The surface we are looking at lies along a β-sheet of the ribosome-associated translation inhibitor RaiA. It offers a strand whose backbone is available for pairing, a mix of lysines and hydrophobic side chains, and parts of a neighbouring helix and loops. Our binder is a nanobody that covers this patch.

Here is the target: MKILLKATNFSLTPAISDYIEEKIGGLAKFIPDHDSPAVEARVEVGRTTQHHQKGDVFRAEVNLKIPGQLLRAERETGDLYASIDAVHDEMKRQIISFKEKRISKKVRAARRAEI

Here is the starting nanobody: QVQLVESGGGPVEAGGSLRLSCAASGRTSSIKHMAWFRQAPGKEREFLSVLSWSDGSTSIADSVKGRFTMSRDPAKITVYLQMNGLKPEDTAVYYCAATSSNVVVINGDGDDFYDWGQGTQVTVSS

The two are predicted to dock like this:
């Protein structure tokens, strides 16, 4: 899986980059063709300046391009690592759901071809 | 141990076009991404575009979107930067870079790229 990473309103550290590669790159095991040249994750992380009563809010967003689909998740929390975890969990759920829809469609198409 | 050689730079009038080339040699099987950067005198190195070698897909910096496009010739292990509508502000040394990393920081200064060319000068006159 290839990851294009953008950071806003804070400096990336090797620890943050490594965590993103581990968590978001780890989604590849739920994608049947994770070595496919079409699999790309666009990851954005940042400190937001929107209305906050109690300090910084950290946003994580993932746009995952897989064959036939673009999946997107975003989360904001008071902790960047927690935001990355939440986006990972939602993206995993979407990948599994997409795979199940694809399998069901293939089964229905095969049944229609039988006469 | 990837060697990168840029070419195609030179003087051009404002509004003109140039096509830069970057040929890769050596251990090219390790390349996952190739990118273009530029550096104007007294400024920090600026990301322009990246190409993923697996499928030829590209990403381009907002500052040059619509004017610059990146492409490749996989048989020659070469990438190109087509630069249209050139402005005096585009005057810089243009660098080709390569990485074997899966992660590319697209608003960074290229710390995630390990192999660099020597650069080619582009000079845009009014």
């Amino acid at each position: 899986m290839k990851i294009l990473l953008k950071a806003t309103n804070f400096s990336l550290t090797p620890a943050i980059s490594d965590y993103i590669e581990e968590k978001i790159g780890g989604l590849a095991k739920f994608i049947p063709d994770h070595d496919s040249p079409a699999v790309e994750a666009r990851v954005e992380v940042g400190r937001t300046t929107q209305h906050h009563q109690k300090g910084d809010v950290f946003r994580a967003e993932v746009n995952l391009k897989i064959p036939g689909q673009l999946l997107r998740a975003e989360r904001e929390t008071g902790d960047l690592y927690a935001s990355i975890d939440a986006v990972h969990d939602e993206m995993k759920r979407q990948i599994i759901s997409f795979k199940e829809k694809r399998i069901s469609k293939k089964v229905r198409a095969a049944r229609r071809a039988e006469i | 141990q990837v060697q990168l050689v840029e070419s195609g730079g030179g003087p051009v009038e404002a509004g003109g076009s140039l096509r830069l080339s970057c040929a890769a040699s050596g251990r090219t099987s390790s390349i996952k991404h190739m990118a273009w950067f530029r550096q104007a005198p007294g400024k920090e190195r600026e990301f322009l575009s990246v190409l993923s070698w697996s499928d030829g897909s590209t990403s381009i910096a907002d500052s040059v979107k619509g004017r610059f496009t990146m492409s490749r010739d996989p048989a020659k292990i070469t990438v190109y930067l087509q630069m249209n509508g050139l402005k005096p502000e585009d005057t810089a040394v243009y660098y080709c870079a390569a990485t074997s990393s899966n992660v590319v920081v697209i608003n960074g200064d290229g710390d995630d790229f390990y192999d660099w060319g020597q650069g080619t000068q582009v000079t845009v006159s009014s």

Every structure and outcome here comes from computation, not from a binding experiment. Numbering runs sequentially along each chain and follows no antibody scheme.

The binder's CDR3 lies alongside the strand, with N102, V104 and I106 making backbone hydrogen bonds to target I3 and L5. Binder N107 rests against target K6 and hydrogen-bonds to the backbone of A7. Meanwhile, H33 from CDR1 and S52, D55 and S57 from CDR2 gather around target K2. We compare each design with the best so far, which we call the baseline.

If N107G is made, the binder is predicted to bind far worse. Glycine removes the side chain that meets target K6 and A7, and no reliable pose emerges. Lost contacts and a floppier loop may both contribute.

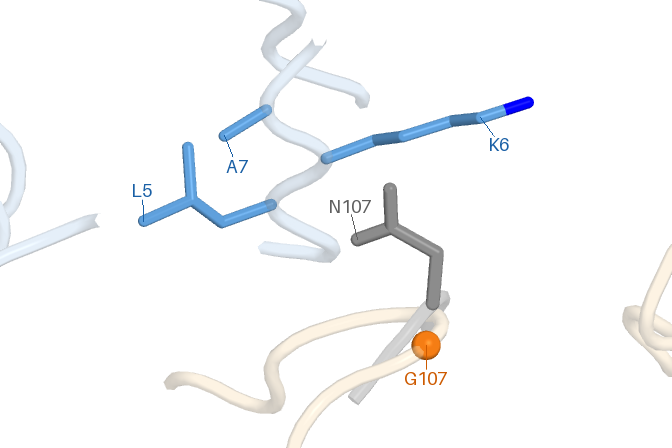
N107G is shown with the old side chain in gray, the new residue in orange, and target L5, K6 and A7 in blue. The close-ups each come from a single predicted structure, whose polar contacts are dashed; the text follows the consensus of the predictions, so the two can differ.

D109S, in CDR3, yields a binder expected to grip more firmly than the baseline. Neither aspartate nor serine touches the target consistently here, so the contacts don't explain the gain. We carry D109S forward.

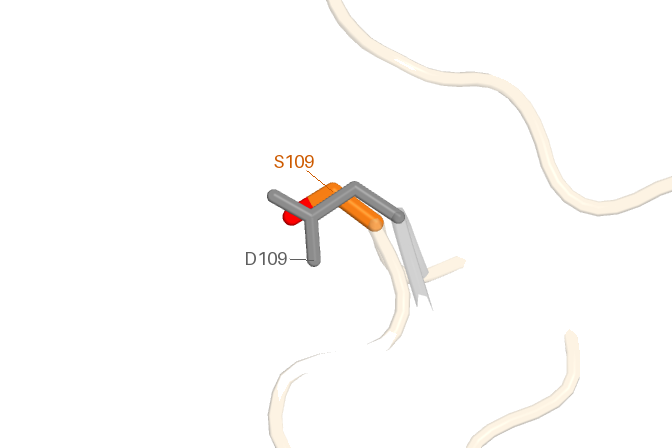
D109S is shown with no target residue near enough to draw.

The H33D/D55Q/N107W design looks, in prediction, like a far worse binder than the baseline. It replaces residues that hold target K2, K6 and A7, and its placement becomes uncertain. We can't divide the blame among the edits.

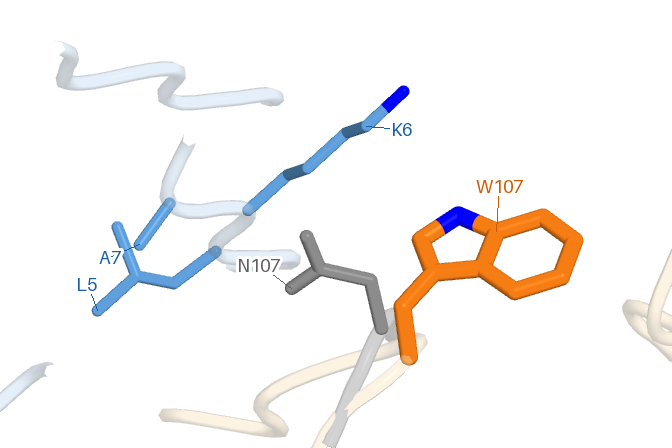
N107W appears beside target L5, K6 and A7.

For H33Y alone, the computed verdict is an impaired binder. Tyrosine keeps histidine's contact with target K2, reaches L4 and hydrogen-bonds to E40. But CDR2 rearranges its contacts: binder S54 picks up target K2 and P37, while S52, D55 and S57 lose their hold on that lysine. The larger ring may cost its neighbours more than it adds.

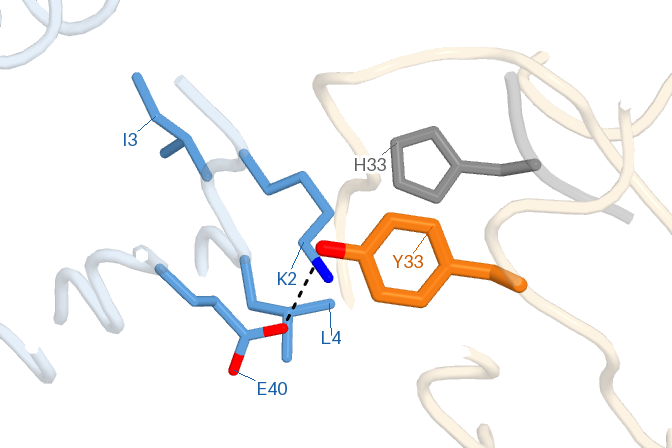
H33Y appears with target K2, I3, L4 and E40.

Assuming the binder acquires S52R, the modelled complex is far less stable. The small CDR2 serine sits against target K2, whereas the arginine design finds no dependable pose. A long, positive side chain beside a lysine plausibly brings both crowding and repulsion.

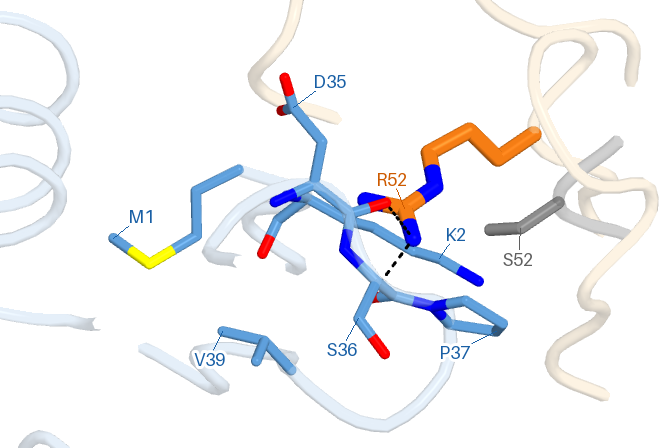
S52R is drawn with target residues including M1, K2 and P37.

If N107E is introduced, binding is predicted to weaken. Glutamate forms a salt bridge with target K6, but gives up asparagine's packing there and its bond to the A7 backbone. An amide can donate a hydrogen bond and a carboxylate cannot, which may be part of the cost.

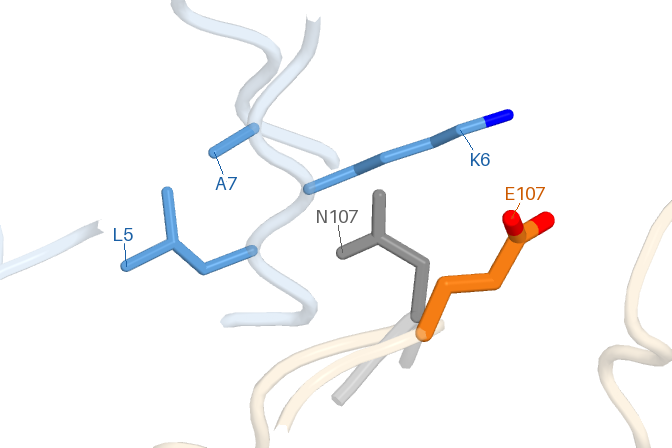
N107E is shown near target L5, K6 and A7.

If we make S54G/I106V/N107D, we expect far worse binding. Position 54 in CDR2 only grazes target P37, before and after. Valine at 106 keeps the backbone bond to target L5 but loses the packing on L4 and K6, while aspartate trades N107's contacts for a salt bridge to K6. The pose also shifts, and no single edit can be held responsible.

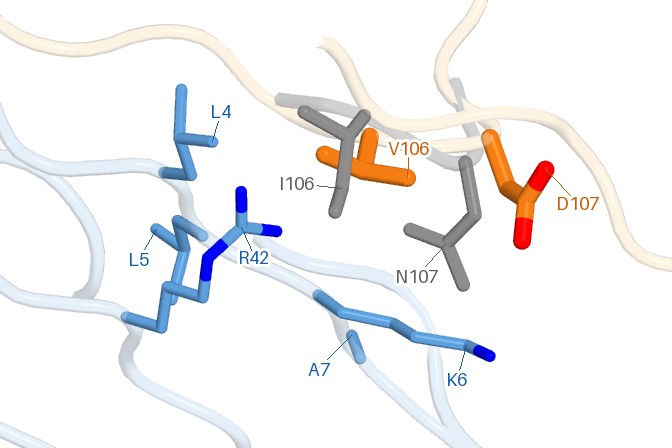
I106V and N107D appear with target L4, L5, K6, A7 and R42.

V105I yields a binder predicted to grip about as firmly as the baseline. Either side chain at this CDR3 position leans on target L12, and the extra carbon finds no new partner. We keep valine.

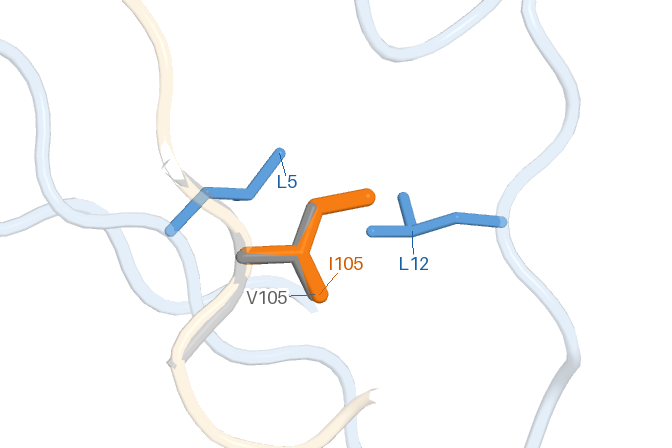
V105I is drawn beside target L5 and L12.

The S59L/V103I/N107Q design looks like a worse binder in the model. Position 59 in CDR2 still just brushes target L4 and R42. In CDR3, I103 keeps target I3 and E21 but loses L5, and Q107 stays against target K6 without the bond to A7. Binder I106 also slips off target L4. Together, these losses suggest a looser fit along the strand.

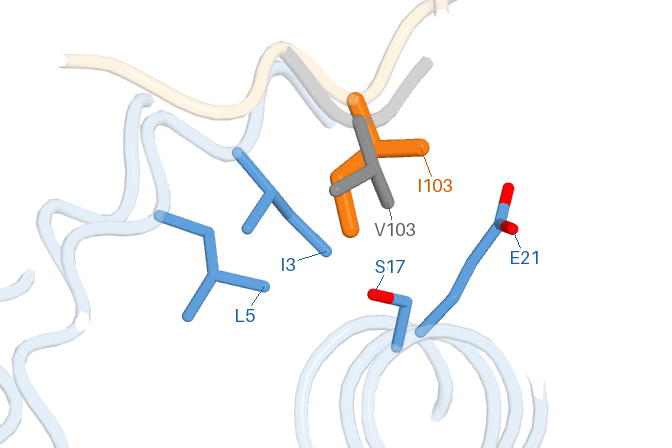
V103I appears among target I3, L5, S17 and E21.

For S52W/S59D/N107E, the predicted verdict is a severely impaired binder. Yet tryptophan adds target L4 to the existing K2 contact, and aspartate turns a glancing touch into packing on L4 and a salt bridge with R42. Glutamate packs and pairs with target K6 but loses the A7 bond. N107E already hurts alone, though the contacts don't explain the size of this drop.

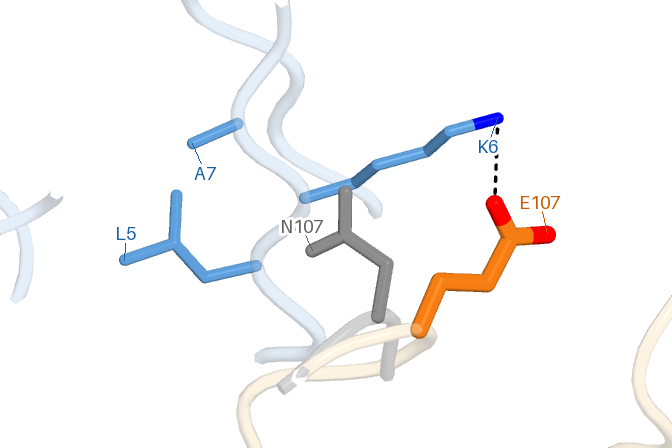
N107E is drawn with target L5, K6 and A7.

Should the binder acquire N102F, the complex is expected to be far less stable. Asparagine 102 pairs through its backbone with target I3, and with phenylalanine there is no trustworthy pose. Perhaps a rigid, nonpolar ring fits poorly here, but a backbone contact alone can't tell us why.

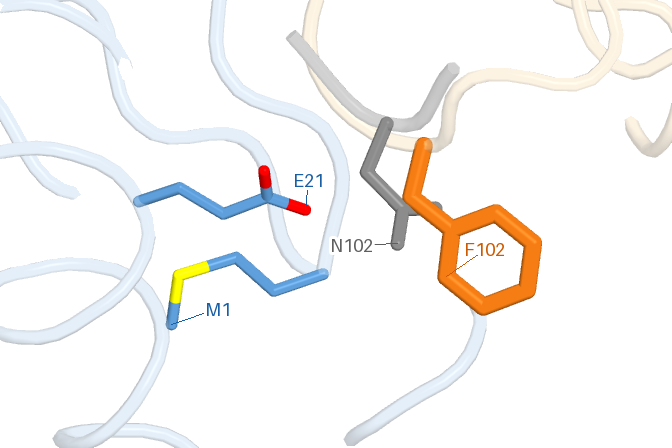
The N102F design is laid onto the earlier pose, near target M1 and E21.

If D55T is introduced, modelled binding weakens. Aspartate's salt bridge to target K2 disappears, and neutral threonine merely skims target P37 and A38. The charge pair seems to matter in this baseline.

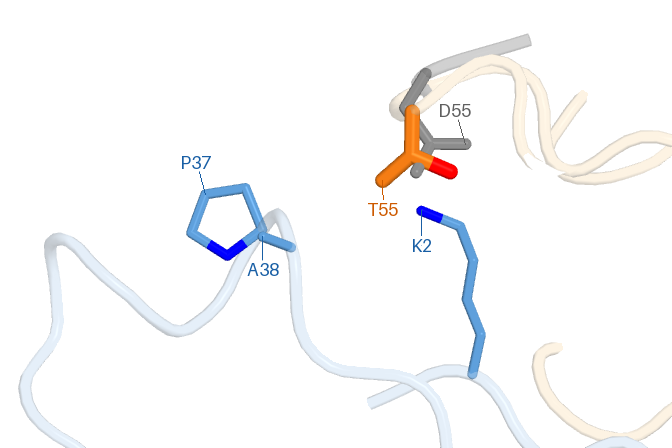
D55T is shown with target K2, P37 and A38.

If D55Y is made instead, the binder is predicted to bind far worse. Tyrosine settles against target P37, but the salt bridge goes, as does the contact between binder S52 and target K2. Bulk probably compounds the loss of charge.

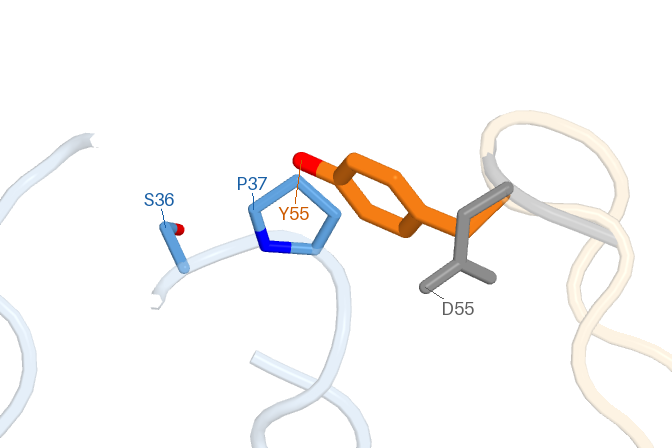
D55Y is shown near target S36 and P37, with the old binder laid onto the new pose.

N107S yields a binder expected to grip less firmly than the baseline. Serine keeps both the contact with target K6 and the bond to A7, and adds packing on A7, while binder V105 gains target L5. These contacts don't account for the decline. Asparagine's particular reach and shape may matter beyond simply making that bond.

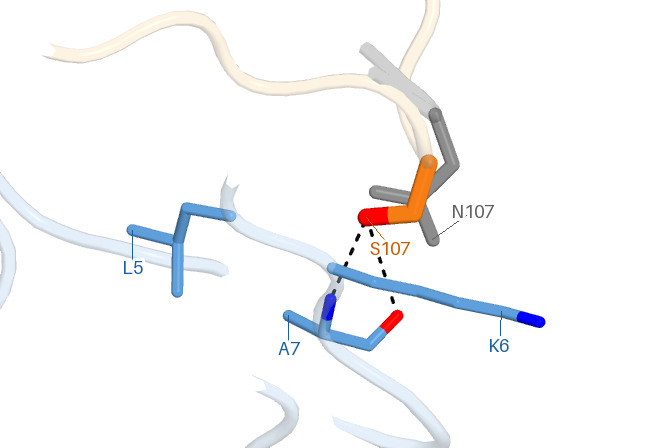
N107S appears alongside target L5, K6 and A7.

The H33Y/N102R/F113S design looks, in prediction, like a far better binder than the baseline. Arginine 102 lies against target E21 on the helix and forms a salt bridge with it, in place of the earlier backbone bond to I3. Tyrosine 33 keeps the contact with target K2, and CDR3 position 113 has no consistent partner either way. Binder F47, in the framework, and S59 gain packing on target L4, S57 gains target P37, and D55 loses its salt bridge. The new charge pair is an appealing explanation, especially as H33Y alone is unfavourable, but neither N102R nor F113S is tested separately. We carry all three forward.

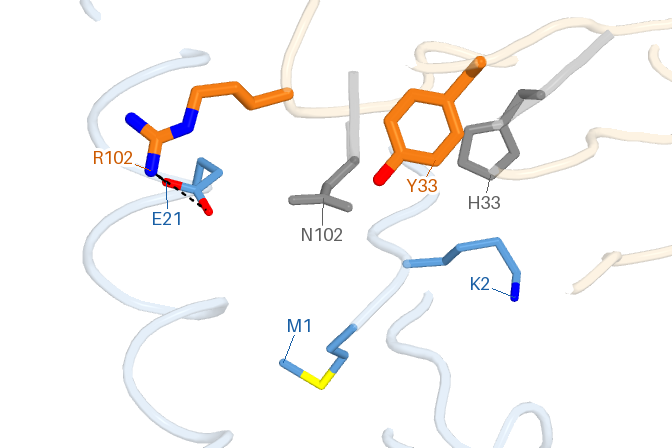
N102R and H33Y are drawn with target M1, K2 and E21.

That makes H33Y/N102R/D109S/F113S our best design overall, with a confidently modelled interface and far better predicted binding than the start.

Here is its sequence: QVQLVESGGGPVEAGGSLRLSCAASGRTSSIKYMAWFRQAPGKEREFLSVLSWSDGSTSIADSVKGRFTMSRDPAKITVYLQMNGLKPEDTAVYYCAATSSRVVVINGSGDDSYDWGQGTQVTVSS

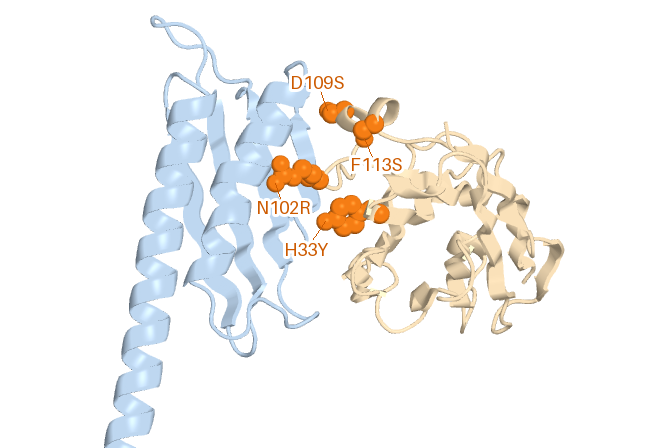
The whole final complex shows the target in pale blue, the binder in pale orange, and side chains that differ from the start as orange spheres.

So what does this target want? The predictions favour a CDR3 that pairs with the exposed strand through the backbones of V104 and I106, with branched hydrophobic side chains from 103 to 106 covering target I3, L4, L5 and L12. Valine and isoleucine serve about equally at 105. At 107 they favour asparagine, against target K6 and A7, and at 109 serine, which in the final complex bonds to the target's A7 backbone and touches A7 and L12.

They also favour arginine at 102 facing target E21, at least together with binder Y33 and S113. Around target K2, the best model keeps small serines at 52 and 57, while binder F47 and S59 cover target L4.

They disfavour arginine at 52, phenylalanine at 102 and every design that replaces N107. They also disfavour threonine or tyrosine for D55, even though its salt bridge is absent from the final complex. And they caution us against judging an edit by the contacts it adds, because on this surface a new salt bridge can come with weaker predicted binding.